An exposed strand edge, a largely nonpolar helix face and scattered acidic side chains pose a mixed chemical problem: a binder must satisfy backbone hydrogen bonds and cover greasy surface without burying unpaired charge. The target is an archaeal SpoVT-AbrB domain-containing protein. All structures and outcomes here are computed, with none measured.

Target sequence: MVGENISSVDTKGRVLIPQGLRDALSLKAGERVILELDTATKTIHLSPSHEKKLLRLQIMLDDKPGSLASAATSLAEMGVDLVNTHSHSSDRGEKAVWTVDCNPGKATVQDIKANLGKVWAKLLSAEWE

Starting minibinder: MKVRVRLGGHTLDLDFSDKVKEVEVEEGENSVYLRFFIDVKTNSAFTRVYIDVLVEIHKQLALAGIRDFDVYASEGRIDPRGYHVLNTLIEV

Computed backbone of the complex, before any changes:
């Protein structure tokens, strides 16, 4: 039991979250937290991330117009919820890679691969992040 | 909600669903970052909303012949008190 939760900020700007607080929040080493400055009270609100691990997909798109739209529609129809995306415009004749971090819901990687194939997109990789 | 974005010298006016409470836009020389803030209690089925925006952006890039341009988009949440809840690790 910690009677006082005081920690110092070091020269690199780091602060130890006392173990009692980490246990109360079920925080483990390497896990993410959300930090939000409340300017009215001059406090930092720290909370565990409520988001589950995200599935990172790398998807090769066909070089035809509308390829992104078709792939995105396929994911949406499977109930895949996108959280972060990155895309790059590329030269004609060069296939683009679309990267998404998502919550796949009930869709499996096999479902995603099969349905993307129906719209001429290719799942290159799927890794939990 | 209407948001103006500059893409490689071109201006695009984007319309977002009423479910989007706030949008942050950061424009770089060859990139754009979009962060969509939706109510923290909203179901996760908003994928269609901002996928439509991403599709429109890439359509406009293609029509303009713009190459080597990076588009980043992420979802943010906003709680009932108006605080941003981000799904990103922040070092203090």
């Amino acid at each position: 039991m910690v009677g006082e939760n005081i920690s110092s900020v070091d020269t690199k700007g780091r602060v130890l979250i006392p173990q009692g607080l980490r246990d109360a929040l079920s925080l483990k080493a390497g896990e993410r937290v959300i930090l939000e400055l409340d300017t009215a009270t001059k406090t930092i609100h720290l909370s565990p991330s409520h988001e589950k691990k995200l599935l990172r997909l790398q998807i090769m798109l066909d070089d035809k117009p509308g390829s992104l739209a078709s792939a995105a529609t396929s994911l949406a129809e499977m109930g895949v919820d996108l959280v972060n995306t990155h895309s790059h415009s590329s030269d004609r004749g060069e296939k683009a890679v679309w990267t998404v971090d998502c919550n796949p819901g009930k869709a499996t990687v096999q479902d995603i691969k099969a349905n993307l194939g129906k719209v001429w997109a290719k799942l290159l990789s799927a890794e939990w992040e | 909600m209407k948001v103006r974005v500059r893409l490689g010298g071109h201006t695009l006016d984007l319309d977002f669903s009423d479910k989007v409470k706030e949008v942050e836009v950061e424009e770089g020389e060859n990139s754009v970052y979009l962060r969509f803030f939706i109510d923290v209690k909203t179901n996760s089925a908003f994928t269609r909303v901002y996928i439509d925006v991403l599709v429109e952006i890439h359509k406009q890039l293609a029509l303009a012949g713009i190459r080597d341009f990076d588009v980043y988009a992420s979802e943010g949440r906003i709680d009932p008190r108006g605080y941003h809840v981000l799904n990103t690790l922040i070092e203090v």

Every substitution is in the binder. Each design is compared with the baseline, the best so far, which is initially the starting minibinder.

## Design 1

Is the target predicted to be bound less tightly after I51E/N87A?

Result: Yes, far less tightly. No reliable pose emerges. Helix residue Ile51 normally rests against the target's Ala72 and Leu82, a nonpolar spot that probably disfavors a carboxylate. Asn87 only grazes the target, though its replacement may contribute.

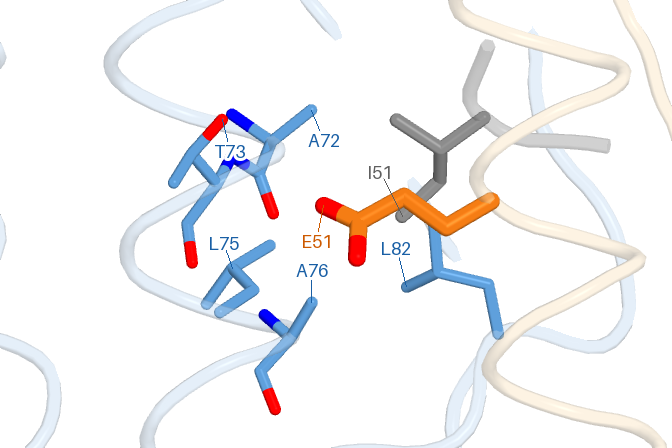
I51E laid onto the earlier pose near target Ala72 and Leu82, with the old side chain gray, the new orange and target residues blue. Throughout, dashed lines are the polar contacts of just the one model drawn; a bond that most other predictions lack is treated as absent in the text.

## Design 2

Say we introduce A73H/N87I. Is the prediction a gain, a loss or no real change in binding?

Result: A large gain, making this the baseline. His73 keeps its strand's backbone pairing with target Thr85 and adds another hydrogen bond there, while Ile87 makes no lasting contact. The pose shifts, bringing binder Glu24 to target Thr39 and binder Glu26 to target Leu37 and Lys42. Neither substitution can be credited alone.

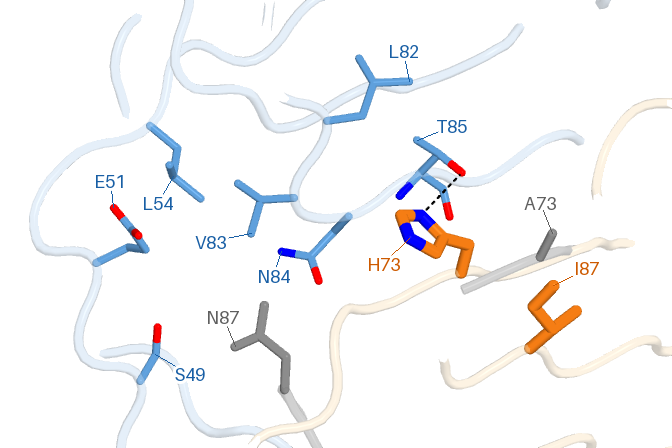
A73H/N87I with target Glu51, Val83 and Thr85.

## Design 3

Is predicted binding impaired by V55W/H73Q?

Result: Yes, severely. The complex has no dependable pose. Val55 had sat against Ala69 on the target helix, where a rigid indole may not fit, but Gln73 could share the blame.

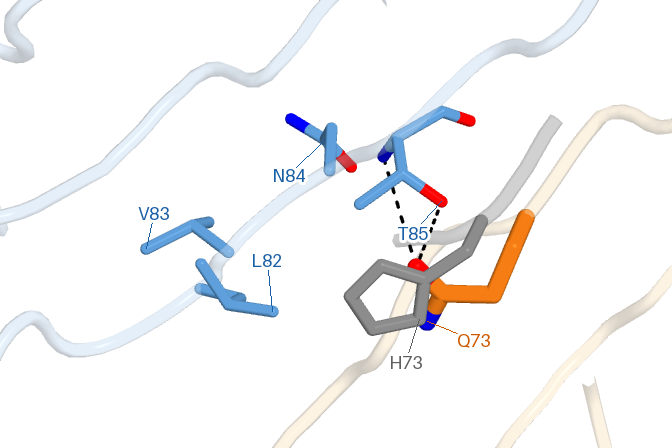
H73Q near target Asn84 and Thr85.

## Design 4

Is R67N/E75V an improvement over the baseline in modelled binding?

Result: No, a long step backward. In the binder's loop, Asn67 loses arginine's salt bridge and packing with target Asp91. Val75 keeps the backbone pairing with target Val83 but no longer packs against it. Both shorter side chains give up contact, so either may matter.

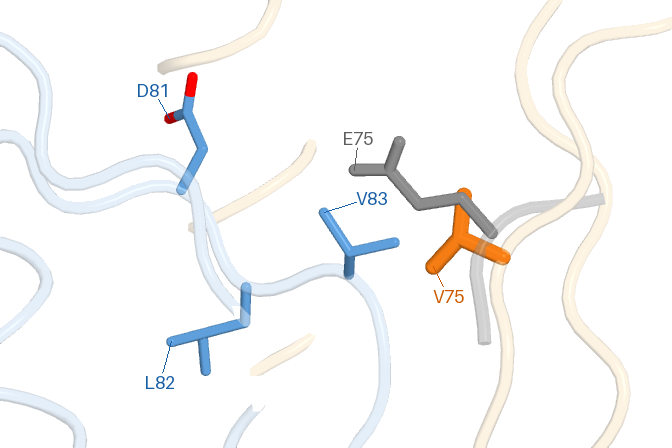
E75V beside target Asp81 and Val83.

## Design 5

Where does E24D/D70Y stand relative to the baseline in predicted binding?

Result: Far behind. Asp24 preserves the hydrogen bond to target Thr39. On the pairing strand, Tyr70 lies against target His88 but forfeits aspartate's hydrogen bonds to target His86 and His88, the likelier cause.

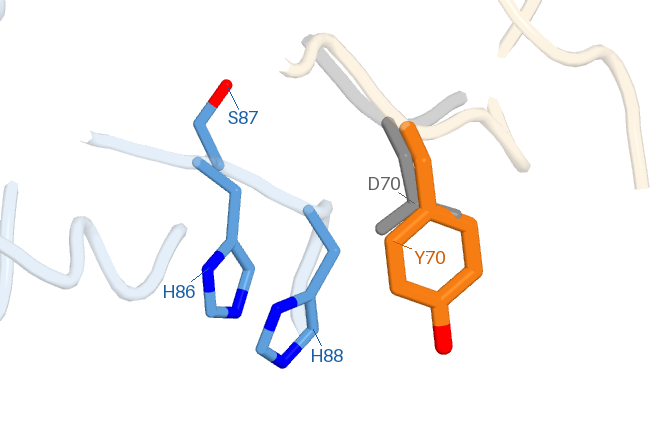
D70Y with target His86 and His88.

## Design 6

Is the target expected to be bound less tightly after I51V/D68S?

Result: No, about as tightly, and the baseline stays. Val51 still covers target Ala72. Ser68 gives up packing and hydrogen bonding around target Ser90 and Asp91, but also removes a negative charge near Asp91, so the effects may cancel.

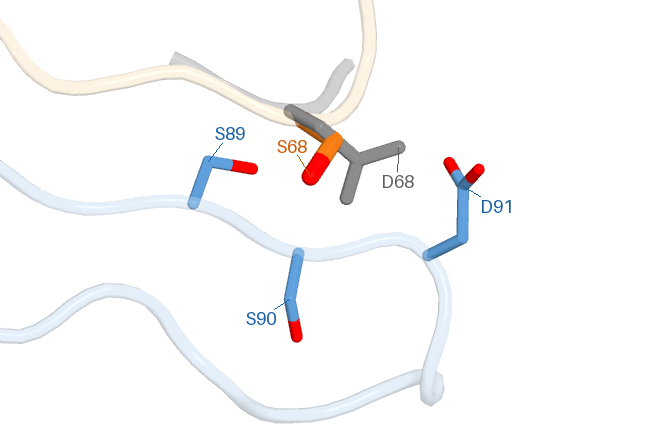
D68S beside target Ser90 and Asp91.

## Design 7

Suppose we make M1P/H73A. Gain, loss or no real change in computed binding?

Result: Gain, and this becomes the baseline. Position 1 has no persistent target contact either way. Ala73 drops histidine's extra hydrogen bond but retains backbone pairing with target Thr85, and binder Arg77 now packs against target Glu36. Histidine is evidently dispensable, suggesting that Ile87 underlies the earlier gain, perhaps indirectly.

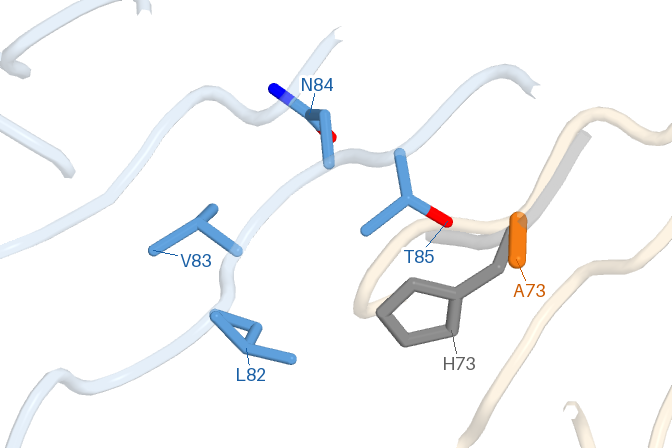
H73A near target Thr85.

## Design 8

Is modelled binding impaired by E75M/L86Y?

Result: Yes, impaired. Met75 keeps the contacts with target Val83 and removes a like charge near target Asp81. Tyr86 extends leucine's contact with target Glu36 to Ile34, while binder Arg77 stops packing on Glu36. The larger ring may disturb its neighbors, but the contacts leave the loss unexplained.

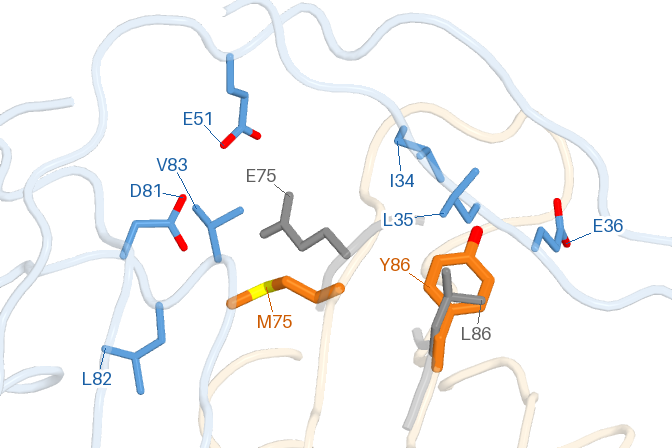
E75M/L86Y with target Ile34, Glu36, Asp81 and Val83.

## Design 9

Is V55R/H58I predicted to improve on the baseline?

Result: No, it is a step backward. Arg55 still lies against target Ala69. Further along the binder's helix, His58 had packed on target Leu68 and Ser87 and hydrogen-bonded to the serine, whereas Ile58 holds neither. That loss plausibly explains the decline, though the new charge at 55 may contribute.

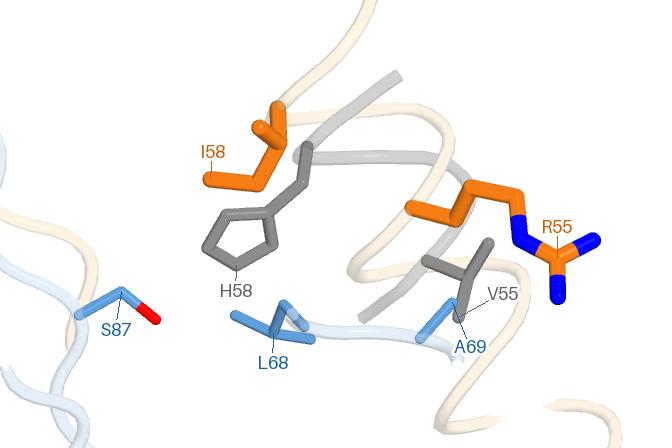
V55R/H58I with target Leu68, Ala69 and Ser87.

## Design 10

Where does E75Q/G76I place against the baseline in computed binding?

Result: Behind it. Gln75 replaces repulsion with a hydrogen bond to target Asp81 and adds one to the backbone of target Leu82. Ile76 finds no stable partner, and binder Glu26 and Tyr33 lose contacts with target Leu37. A branched side chain in place of glycine may distort the strand.

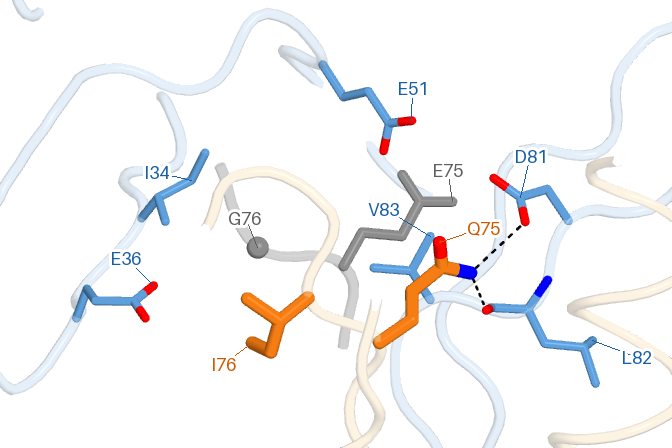
E75Q/G76I near target Glu36, Asp81 and Leu82.

## Design 11

Is the target predicted to be held less tightly after D68S/R77Q?

Result: No, about equally tightly, so neither substitution is kept. Ser68 again only brushes the target loop. Gln77 retains a backbone hydrogen bond to target Glu36 and trades the salt bridge there for a hydrogen bond to target Ser47, apparently a fair exchange.

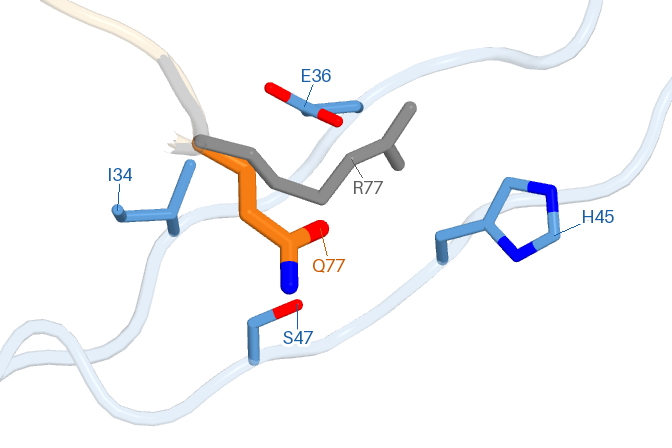
R77Q with target Glu36 and Ser47.

## Design 12

Say we build in R67Y/F69E. Should predicted binding show a gain, a loss or no real change?

Result: A large loss. Tyr67 leaves target Asp91 for Arg92. Glu69 loses phenylalanine's packing and backbone pairing with target Ser89, bonding to target His88 instead. Together they probably loosen this end of the paired strands.

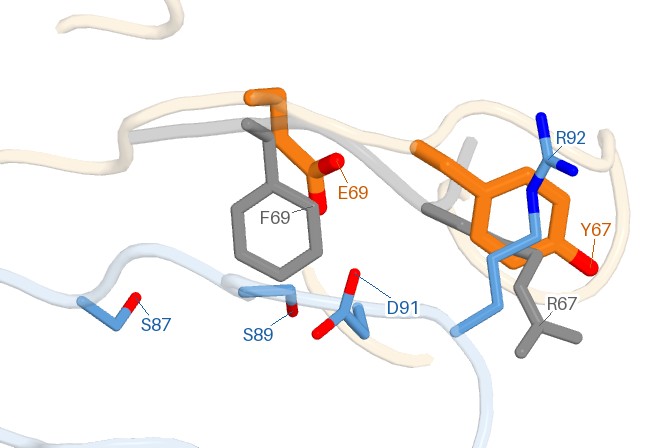
R67Y/F69E near target Ser89, Asp91 and Arg92.

## Design 13

Is computed binding impaired by E75T/I78K?

Result: No, it is preserved, and the baseline stands. Thr75 keeps backbone pairing with target Val83, shedding both the packing there and the repulsion from target Asp81, which may offset each other. Lys78 loses only a glancing contact with target His50. Since threonine resembles valine in shape, Asn67 becomes the stronger suspect in Design 4.

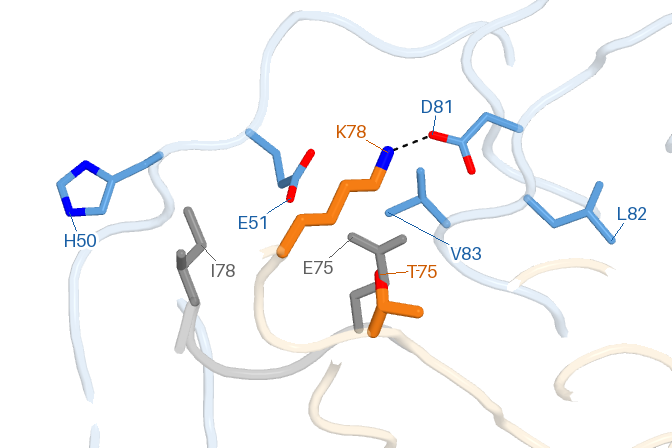
E75T/I78K with target His50, Asp81 and Val83.

## Design 14

Does R67K/S74G improve on the baseline's predicted binding?

Result: No, it is on par and is not adopted. Lys67 lacks the salt bridge but still packs against target Asp91, unlike asparagine or tyrosine, suggesting that a long, flexible, positive side chain suffices. Gly74, like serine, merely skims target Val83 and Asn84.

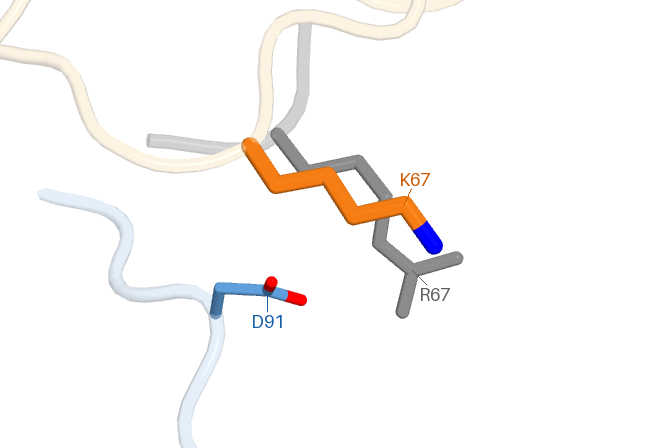
R67K beside target Asp91.

## Design 15

Where does G8A/E75L stand relative to the baseline in modelled binding?

Result: Ahead, so it becomes the baseline. Leu75 keeps packing and backbone pairing with target Val83 without a like charge near target Asp81, which now hydrogen-bonds to binder Asn43. Ala8 has no regular target contact but could stiffen its loop. Leucine looks well suited, yet methionine makes the same contacts in Design 8, so the accompanying substitutions may matter.

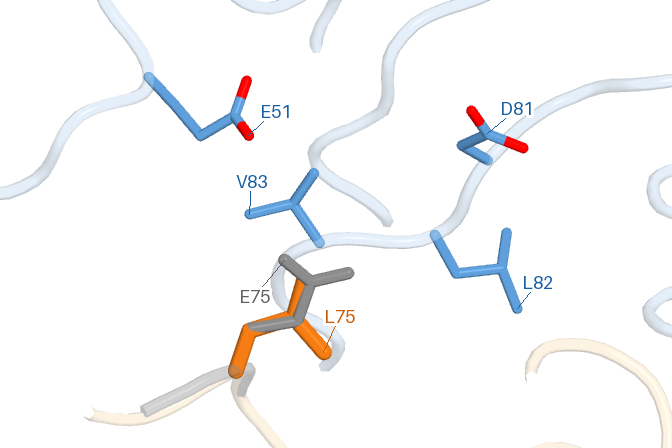
E75L with target Asp81 and Val83.

## Design 16

Is the target expected to be bound less tightly after V5I/T88V?

Result: No, about as tightly, leaving the baseline unchanged. Neither strand position consistently touches the target, before or after. Elsewhere, binder Tyr50 gains contact with target Thr85 while binder Asn43 loses its bond to target Asp81, with little net effect.

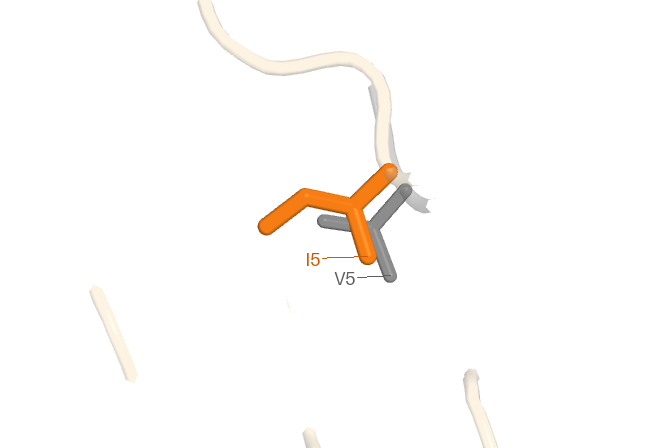
V5I, with no target residue near enough to draw.

## What the target favors

The best design is Design 15, carrying M1P/G8A/E75L/N87I. It has a confidently modelled interface and is predicted to bind far better than the starting minibinder.

Final sequence: PKVRVRLAGHTLDLDFSDKVKEVEVEEGENSVYLRFFIDVKTNSAFTRVYIDVLVEIHKQLALAGIRDFDVYASLGRIDPRGYHVLITLIEV

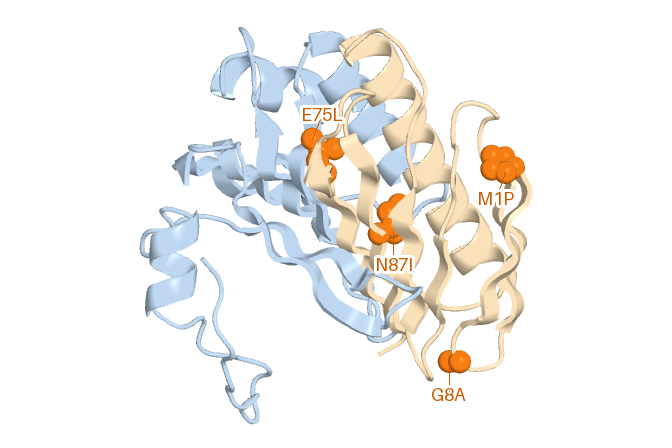
The final complex, with the target pale blue, the binder pale orange and side chains that differ from the start as orange spheres.

The predictions favor a binder strand whose positions 69, 71, 73 and 75 pair with the backbone of target Ser89, Ser87, Thr85 and Val83. Along it, they favor phenylalanine at 69, aspartate at 70 for the target's two histidines, alanine at 73 and leucine at 75, although removing the charge at 75 does not guarantee a gain.

On the binder's helix, they favor compact nonpolar residues at 51 and 55 against target Ala72 and Ala69, and histidine at 58 for target Leu68 and Ser87. Arginine or lysine suits position 67 beside target Asp91. Isoleucine at 87 appears helpful despite making no lasting contact, while 68, 74, 77 and 78 tolerate the replacements tried.

The predictions caution against acids at 51 or 69, bulk at 55, 70, 76 or 86, and losing His58 or the long basic side chain at 67. Each of these lessons is an inference from paired substitutions.